The target is ATP synthase subunit delta from Xanthomonas campestris pv. campestris.

Target sequence: MSQALTLARPYARAAFAIAREGGKFAPWSDALAFSAQVAGDPRVAALLLNPALHQDQAVTLLAPPAAEADYQRFLGLLADAQRLALLPEIAGLYEQLRAEAEHVVKATVTSATDMSPAELATITAALKKRFGREVDVTTAVDASLIGGAVIDTGEMVIDGSLKGKLARLQNSLAH

Starting minibinder sequence: RSFREIFLERLERIEREAVAAGGAGNQDLARQVRRIVDEIRGLSPPSDRRFMARLERYYRRMQAR

In silico complex, binder last:
């Protein structure tokens, strides 16, 4: 476990607790994703290291427009602790906690080439139907698959890649 | 009003405040901020378009709630 994840974990648990108590998982997901995207930009990350940047300036830069008061206070706590740079890690750990609480199926779809939005929507709909639950899909590209896709839900792997089909055929022919 | 306009205004305010405060540290901050502003405004390279598009997407989702 990285030092960043270790330091981020208490803040992710705090964000999760606030969101759970208020029934606000989705709004907090969006706000954290927004702040993590800004803080993750290399130029903004470098700016956050500049000692002349005031903490209130940093919070304003990272906050979604019209962020609710509880979220603004959360960012203020991170700024006071000099932990704003951990926002990408905090957001990721928050999403893990949320998924556990909501029993959401997390799926990684790895394809040989970039997946179109239409293809992604089709796969997401199929996964929702198959599992009977909400599905959170993350995409990745791995050209070694040759074609098709591999879907990994943590509990099962559905290997529809051309690489996998060729490997299974090779094993079949060897016997 | 797009988030790109909001984000640029946030950055330009930081630059103005640093210039007004003065001193070598604040001049370094102002130059750092100006460089970012110029990159976002001047060329609109594919990486900045993707960065802004991601932020705009999250912003729109939050507005819809």

All structures and binding effects here are computed rather than measured.

## Variant 1: Ile36Asp and Arg61Tyr

Carrying Ile36Asp and Arg61Tyr, the binder is predicted to bind far more weakly than the starting design. Asp36, in helix 2, still lies against target Arg43, but nearby binder Val33 loses target Leu47. In helix 3, Tyr61 touches target Asp30 without arginine's salt bridge. Either edit could be responsible, and neither is kept.

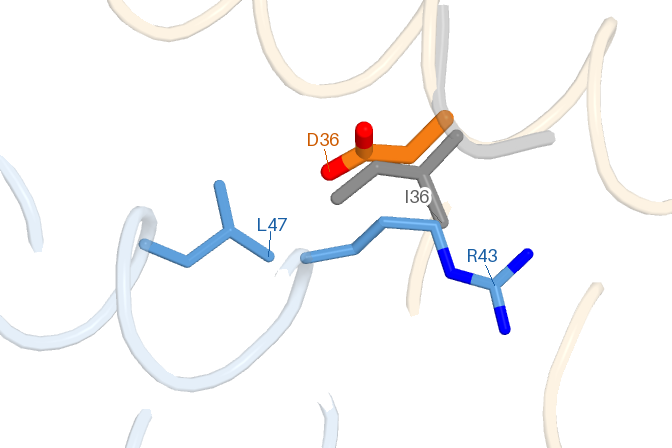
Ile36Asp near target Arg43 and Leu47, with the old side chain gray, the new one orange and target residues blue. Each close-up shows one of several predicted models, with close polar atoms joined by dashes; the description keeps to bonds found in a majority of the models.

## Variant 2: Arg10Phe and Arg65Glu

If Arg10Phe and Arg65Glu are introduced, the target is expected to find the binder a much looser partner. In helix 1, Phe10 rests on target Thr60 but cannot make arginine's hydrogen bonds to the backbone of target Thr60 and Ala63. At the binder's C-terminus, Glu65 replaces a salt bridge to target Asp30 with likely repulsion. Both edits are dropped.

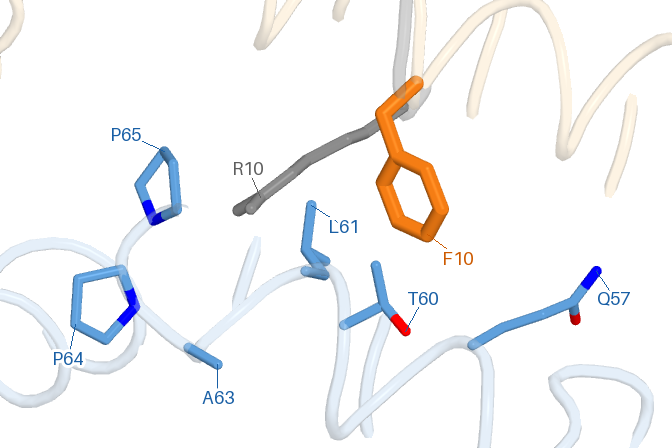
Arg10Phe near target Thr60, Leu61 and Ala63.

## Variant 3: Val33Trp and Phe51Tyr

One would expect the variant with Val33Trp and Phe51Tyr to bind far more weakly than the start. Binder Val33 originally contacts target Leu47, and Phe51 meets target Val38 and Asp41. Extra bulk may fit poorly here, but the variant cannot be placed reliably on the target, so no new contacts explain the result. It is set aside.

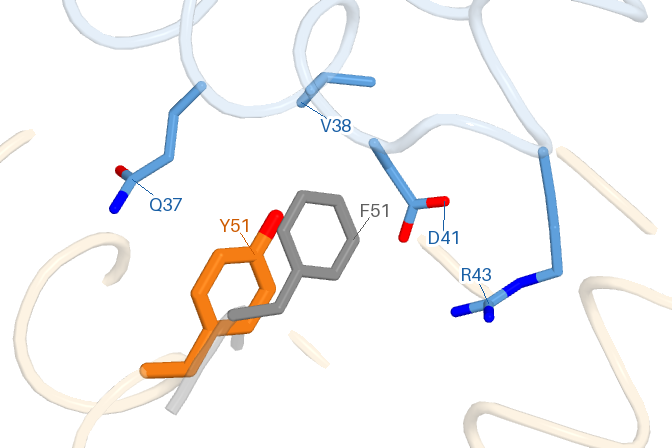
Phe51Tyr near target Val38 and Asp41.

## Variant 4: Gln32Ile

The Gln32Ile edit is classed as reducing predicted affinity. Gln32, in helix 2, lies against target Leu47 and hydrogen-bonds to target Asn50 and the Ala46 backbone. Isoleucine makes neither bond and only grazes this patch, suggesting that a branched, nonpolar side chain suits it poorly. Gln32 stays.

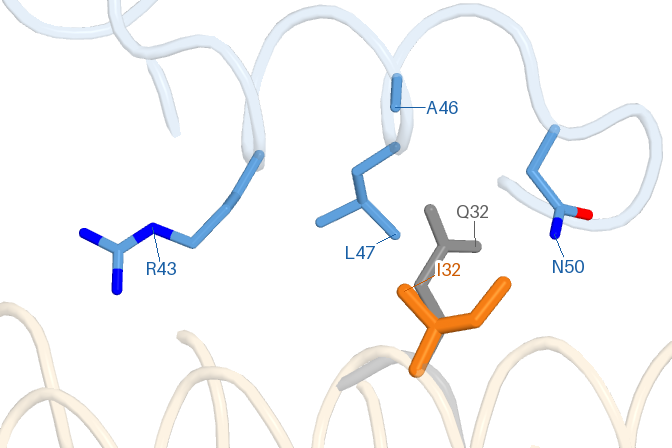
Gln32Ile near target Ala46, Leu47 and Asn50.

## Variant 5: Leu29Ile and Ile36Glu

Were the binder to take on Leu29Ile and Ile36Glu, the predicted result would be weaker binding. Ile29 keeps leucine's contacts with target Asn50, Ala52 and Leu53. Glu36 gains a salt bridge to target Arg43 but approaches negatively charged target Asp41, while binder Gln32 loses its hydrogen bonds. These costs may outweigh the new bridge, and neither edit is kept.

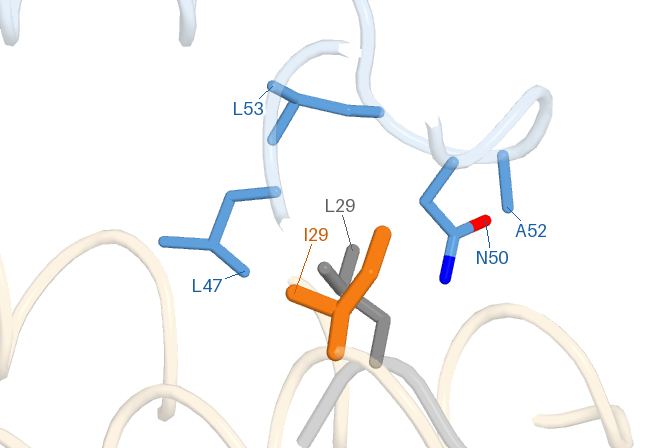
Leu29Ile near target Asn50, Ala52 and Leu53.

## Variant 6: Glu39Asp

With Glu39Asp, the binder roughly matches the start in predicted binding. The shorter acid in helix 2 still forms a salt bridge with target Arg43, which may be why little changes. The start remains the best design so far.

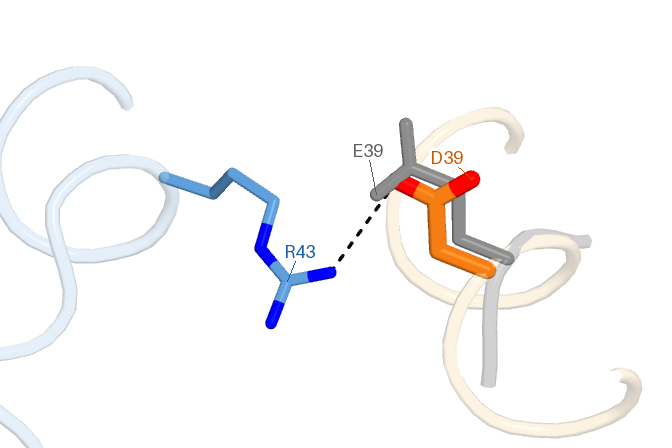
Glu39Asp near target Arg43.

## Variant 7: Ile14Ala and Ile40Gln

If Ile14Ala and Ile40Gln are built in, the binder is predicted to become a much looser partner. Binder Ile14 covers target Leu53 and Gln57, whereas Ile40 only brushes target Arg43. Alanine may leave that patch uncovered, or glutamine may unsettle the binder's fold, but without a dependable model of the complex both remain guesses. The pair is dropped.

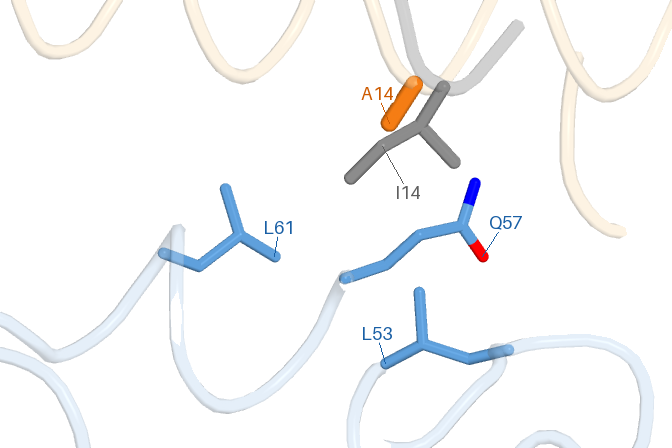
Ile14Ala near target Leu53, Gln57 and Leu61.

## Variant 8: Phe3Tyr

One would expect the Phe3Tyr variant to bind more tightly than the start. Either ring, early in helix 1, sits against target Phe34 and Pro65. The added hydroxyl shows no hydrogen bond to the target, and binder Phe7 loses target Val38, so the contacts do not explain the gain. This becomes the best design so far.

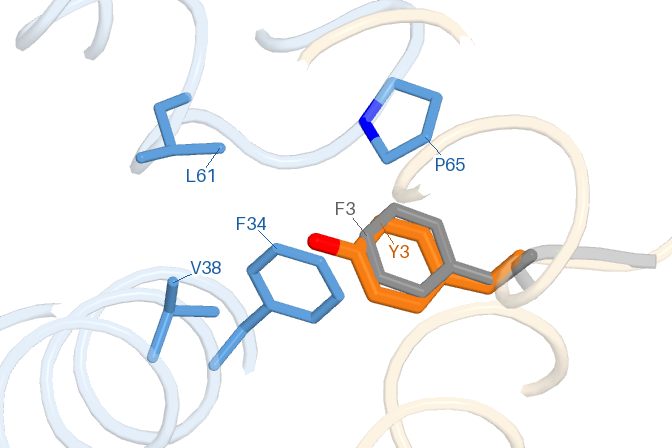
Phe3Tyr near target Phe34 and Pro65.

## Variant 9: Phe7Val and Glu17Tyr

Together, Phe7Val and Glu17Tyr are classed as sharply reducing predicted affinity. Binder position 7 trades target Leu61 for Val38, and Tyr17 replaces a hydrogen bond to target Gln57 with packing against His54 and Gln57. The binder shifts, and its Tyr3 loses target Pro65. One or both original residues may help seat helix 1, and both stay.

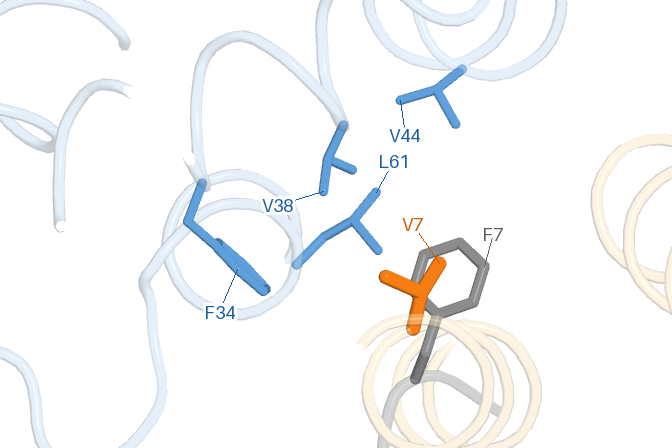
Phe7Val near target Val38 and Leu61.

## Variant 10: Asp48Ala and Tyr58Met

Were Asp48Ala and Tyr58Met added to helix 3, predicted binding would improve. Ala48 gives up a salt bridge to target Arg43 but removes a like charge near target Asp41. Met58 keeps contact with target Ala33 and Phe34 and adds Gln37. Binder Ser47 now hydrogen-bonds to target Arg43, and Phe51 reaches target Val44, though some packing on target Asp30 and Ala31 is lost. Charge relief, a better fit or both may contribute. Both edits join Tyr3 in the best design so far.

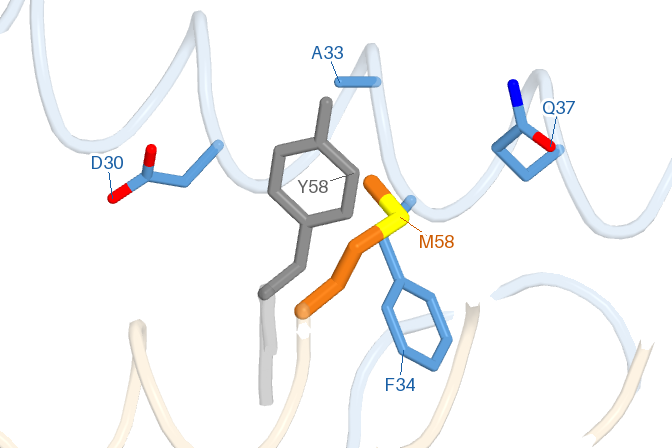
Tyr58Met near target Ala33, Phe34 and Gln37.

## Variant 11: Glu39Asp and Arg65Asn

Carrying Glu39Asp and Arg65Asn, the binder is predicted to bind about as well as the best design so far. Asp39 touches target Arg43 without a salt bridge, and Asn65 scarcely reaches target Asp30. Both former bridges therefore seem dispensable, but neither edit is adopted.

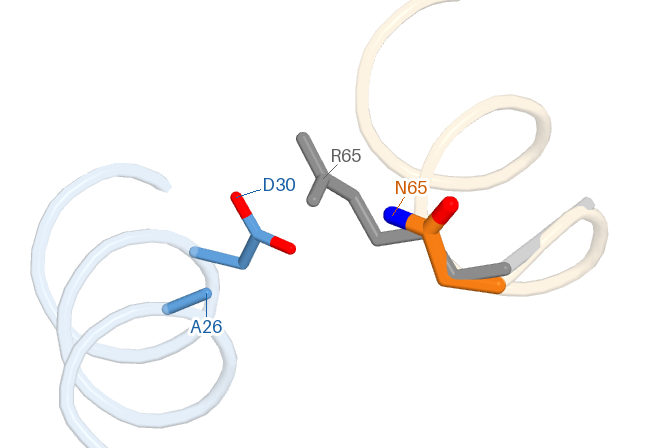
Arg65Asn near target Ala26 and Asp30.

## Variant 12: Glu39Asp and Arg54Thr

If Glu39Asp is paired with Arg54Thr, the target is expected to find an essentially unchanged partner. Asp39 all but loses target Arg43, and Thr54, in helix 3, rests against target Gln37 where arginine made a hydrogen bond. These polar links appear to add little. The edits are not carried forward.

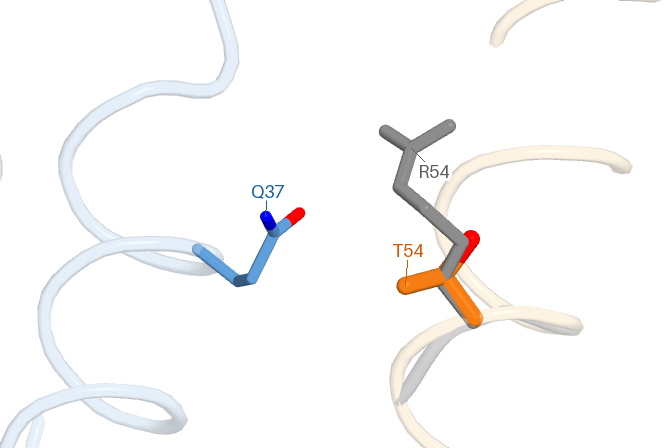
Arg54Thr near target Gln37.

## Variant 13: Pro45Tyr and Leu55Tyr

One would expect Pro45Tyr with Leu55Tyr to bind far more weakly than the best design so far. Binder Leu55 nestles against target Phe34 and Val38. Tyr55 hydrogen-bonds to the target's Gln37 backbone but leaves Phe34, while binder Phe51 loses target Val38 and Val44, suggesting crowding. Tyr45 finds no stable partner where proline grazed target Arg43, and may also alter the binder's loop. Both are dropped.

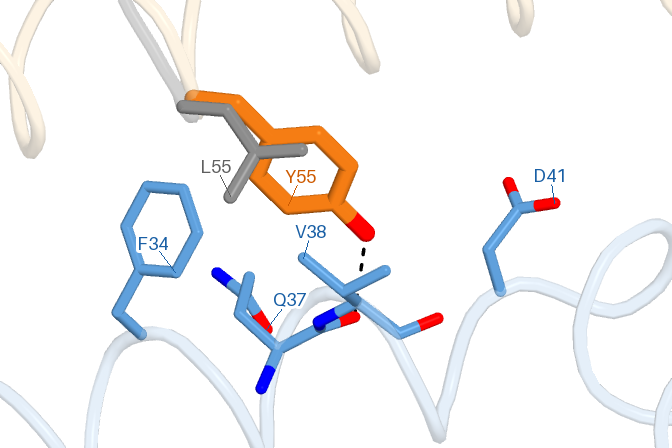
Leu55Tyr near target Phe34, Gln37 and Val38.

## Variant 14: Arg10Val and Gln32Ser

The combination of Arg10Val and Gln32Ser is classed as about neutral for predicted affinity. Val10 loses the backbone hydrogen bonds but stays against target Thr60 and Leu61, while Ser32 hardly reaches target Leu47 and Asn50. Unless the edits offset each other, lost hydrogen bonds alone do not explain variants 2 and 4, and side-chain shape may matter more. Neither edit is kept.

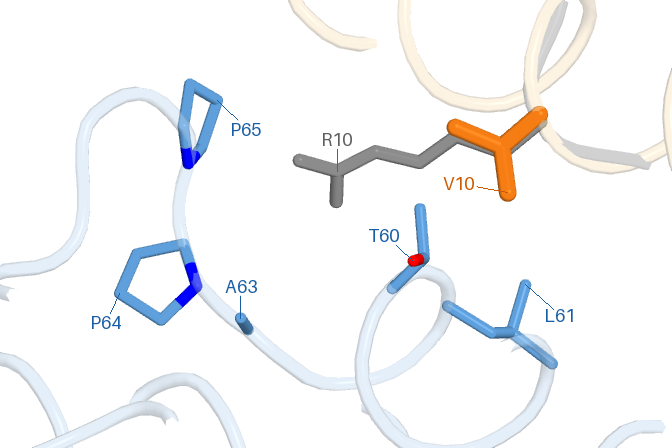
Arg10Val near target Thr60, Leu61 and Ala63.

## Variant 15: Tyr3Ile

Were the binder to take on Tyr3Ile, predicted binding would hardly change. Isoleucine still meets target Phe34 and Pro65, while binder Phe7 regains target Val38 and Phe51 adds target Gln37. An aromatic ring seems unnecessary at position 3, though Tyr3 is retained.

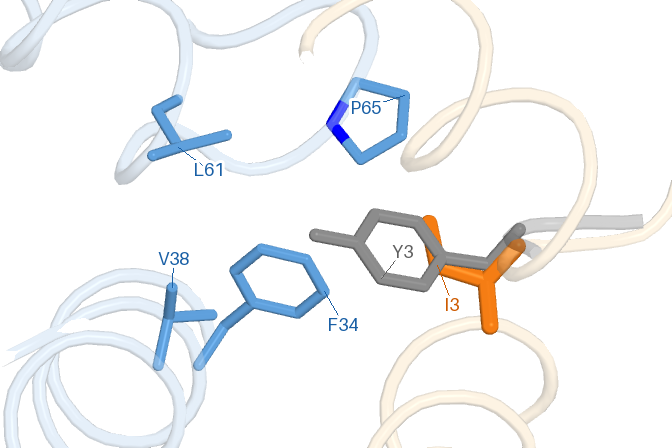
Tyr3Ile near target Phe34 and Pro65.

## Variant 16: Tyr3Phe

With Tyr3Phe, the binder roughly matches the best design so far in predicted binding. Contacts with target Phe34 and Pro65 persist, and binder Phe7 again reaches target Val38. Tyrosine's earlier advantage does not reappear alongside Ala48 and Met58, for reasons the contacts leave open. Tyr3 stays.

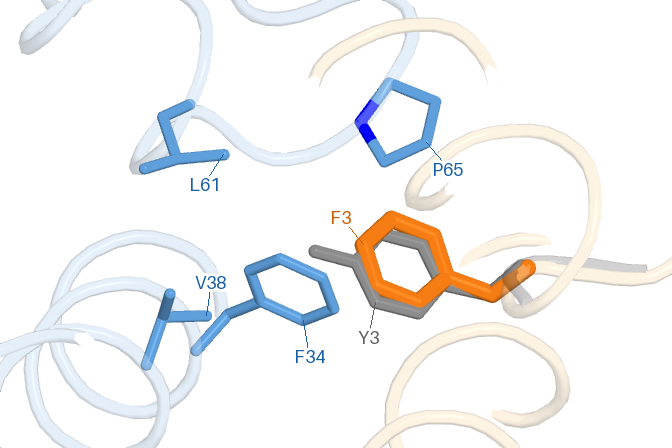
Tyr3Phe near target Phe34, Val38 and Pro65.

## Final design and target preferences

The best design overall is variant 10, carrying Phe3Tyr, Asp48Ala and Tyr58Met. It is predicted to bind far better than the start, with a confidently modelled interface.

Final sequence: RSYREIFLERLERIEREAVAAGGAGNQDLARQVRRIVDEIRGLSPPSARRFMARLERMYRRMQAR

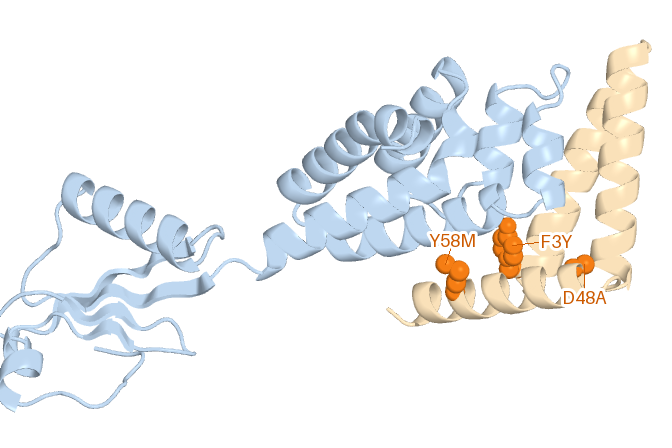
The final complex, with the target pale blue, the binder pale orange and side chains that differ from the start as orange spheres.

The predictions favor well-fitted nonpolar packing from all three binder helices. In helix 1, tyrosine, phenylalanine or isoleucine at position 3 covers target Phe34 and Pro65, while Phe7, Leu11 and Ile14 line target Leu61 and Leu53. In helix 2, Leu29 meets target Leu53, and Val33 and Ile36 cover target Leu47. In helix 3, Phe51, Leu55, Met58 and Met62 span target Phe34, Val38 and Val44, with Ala48 and Met58 favored as a pair.

Polar contacts at binder positions 10, 39, 54 and 65 appear more negotiable, and position 32 fares better with glutamine or serine than with isoleucine. The predictions disfavor acids at binder positions 36 and 65, near target Asp41 and Asp30, as well as smaller side chains at 7 and 14 and bulky aromatics at 10, 33 and 55. These last cautions all rest on paired edits, so each is provisional.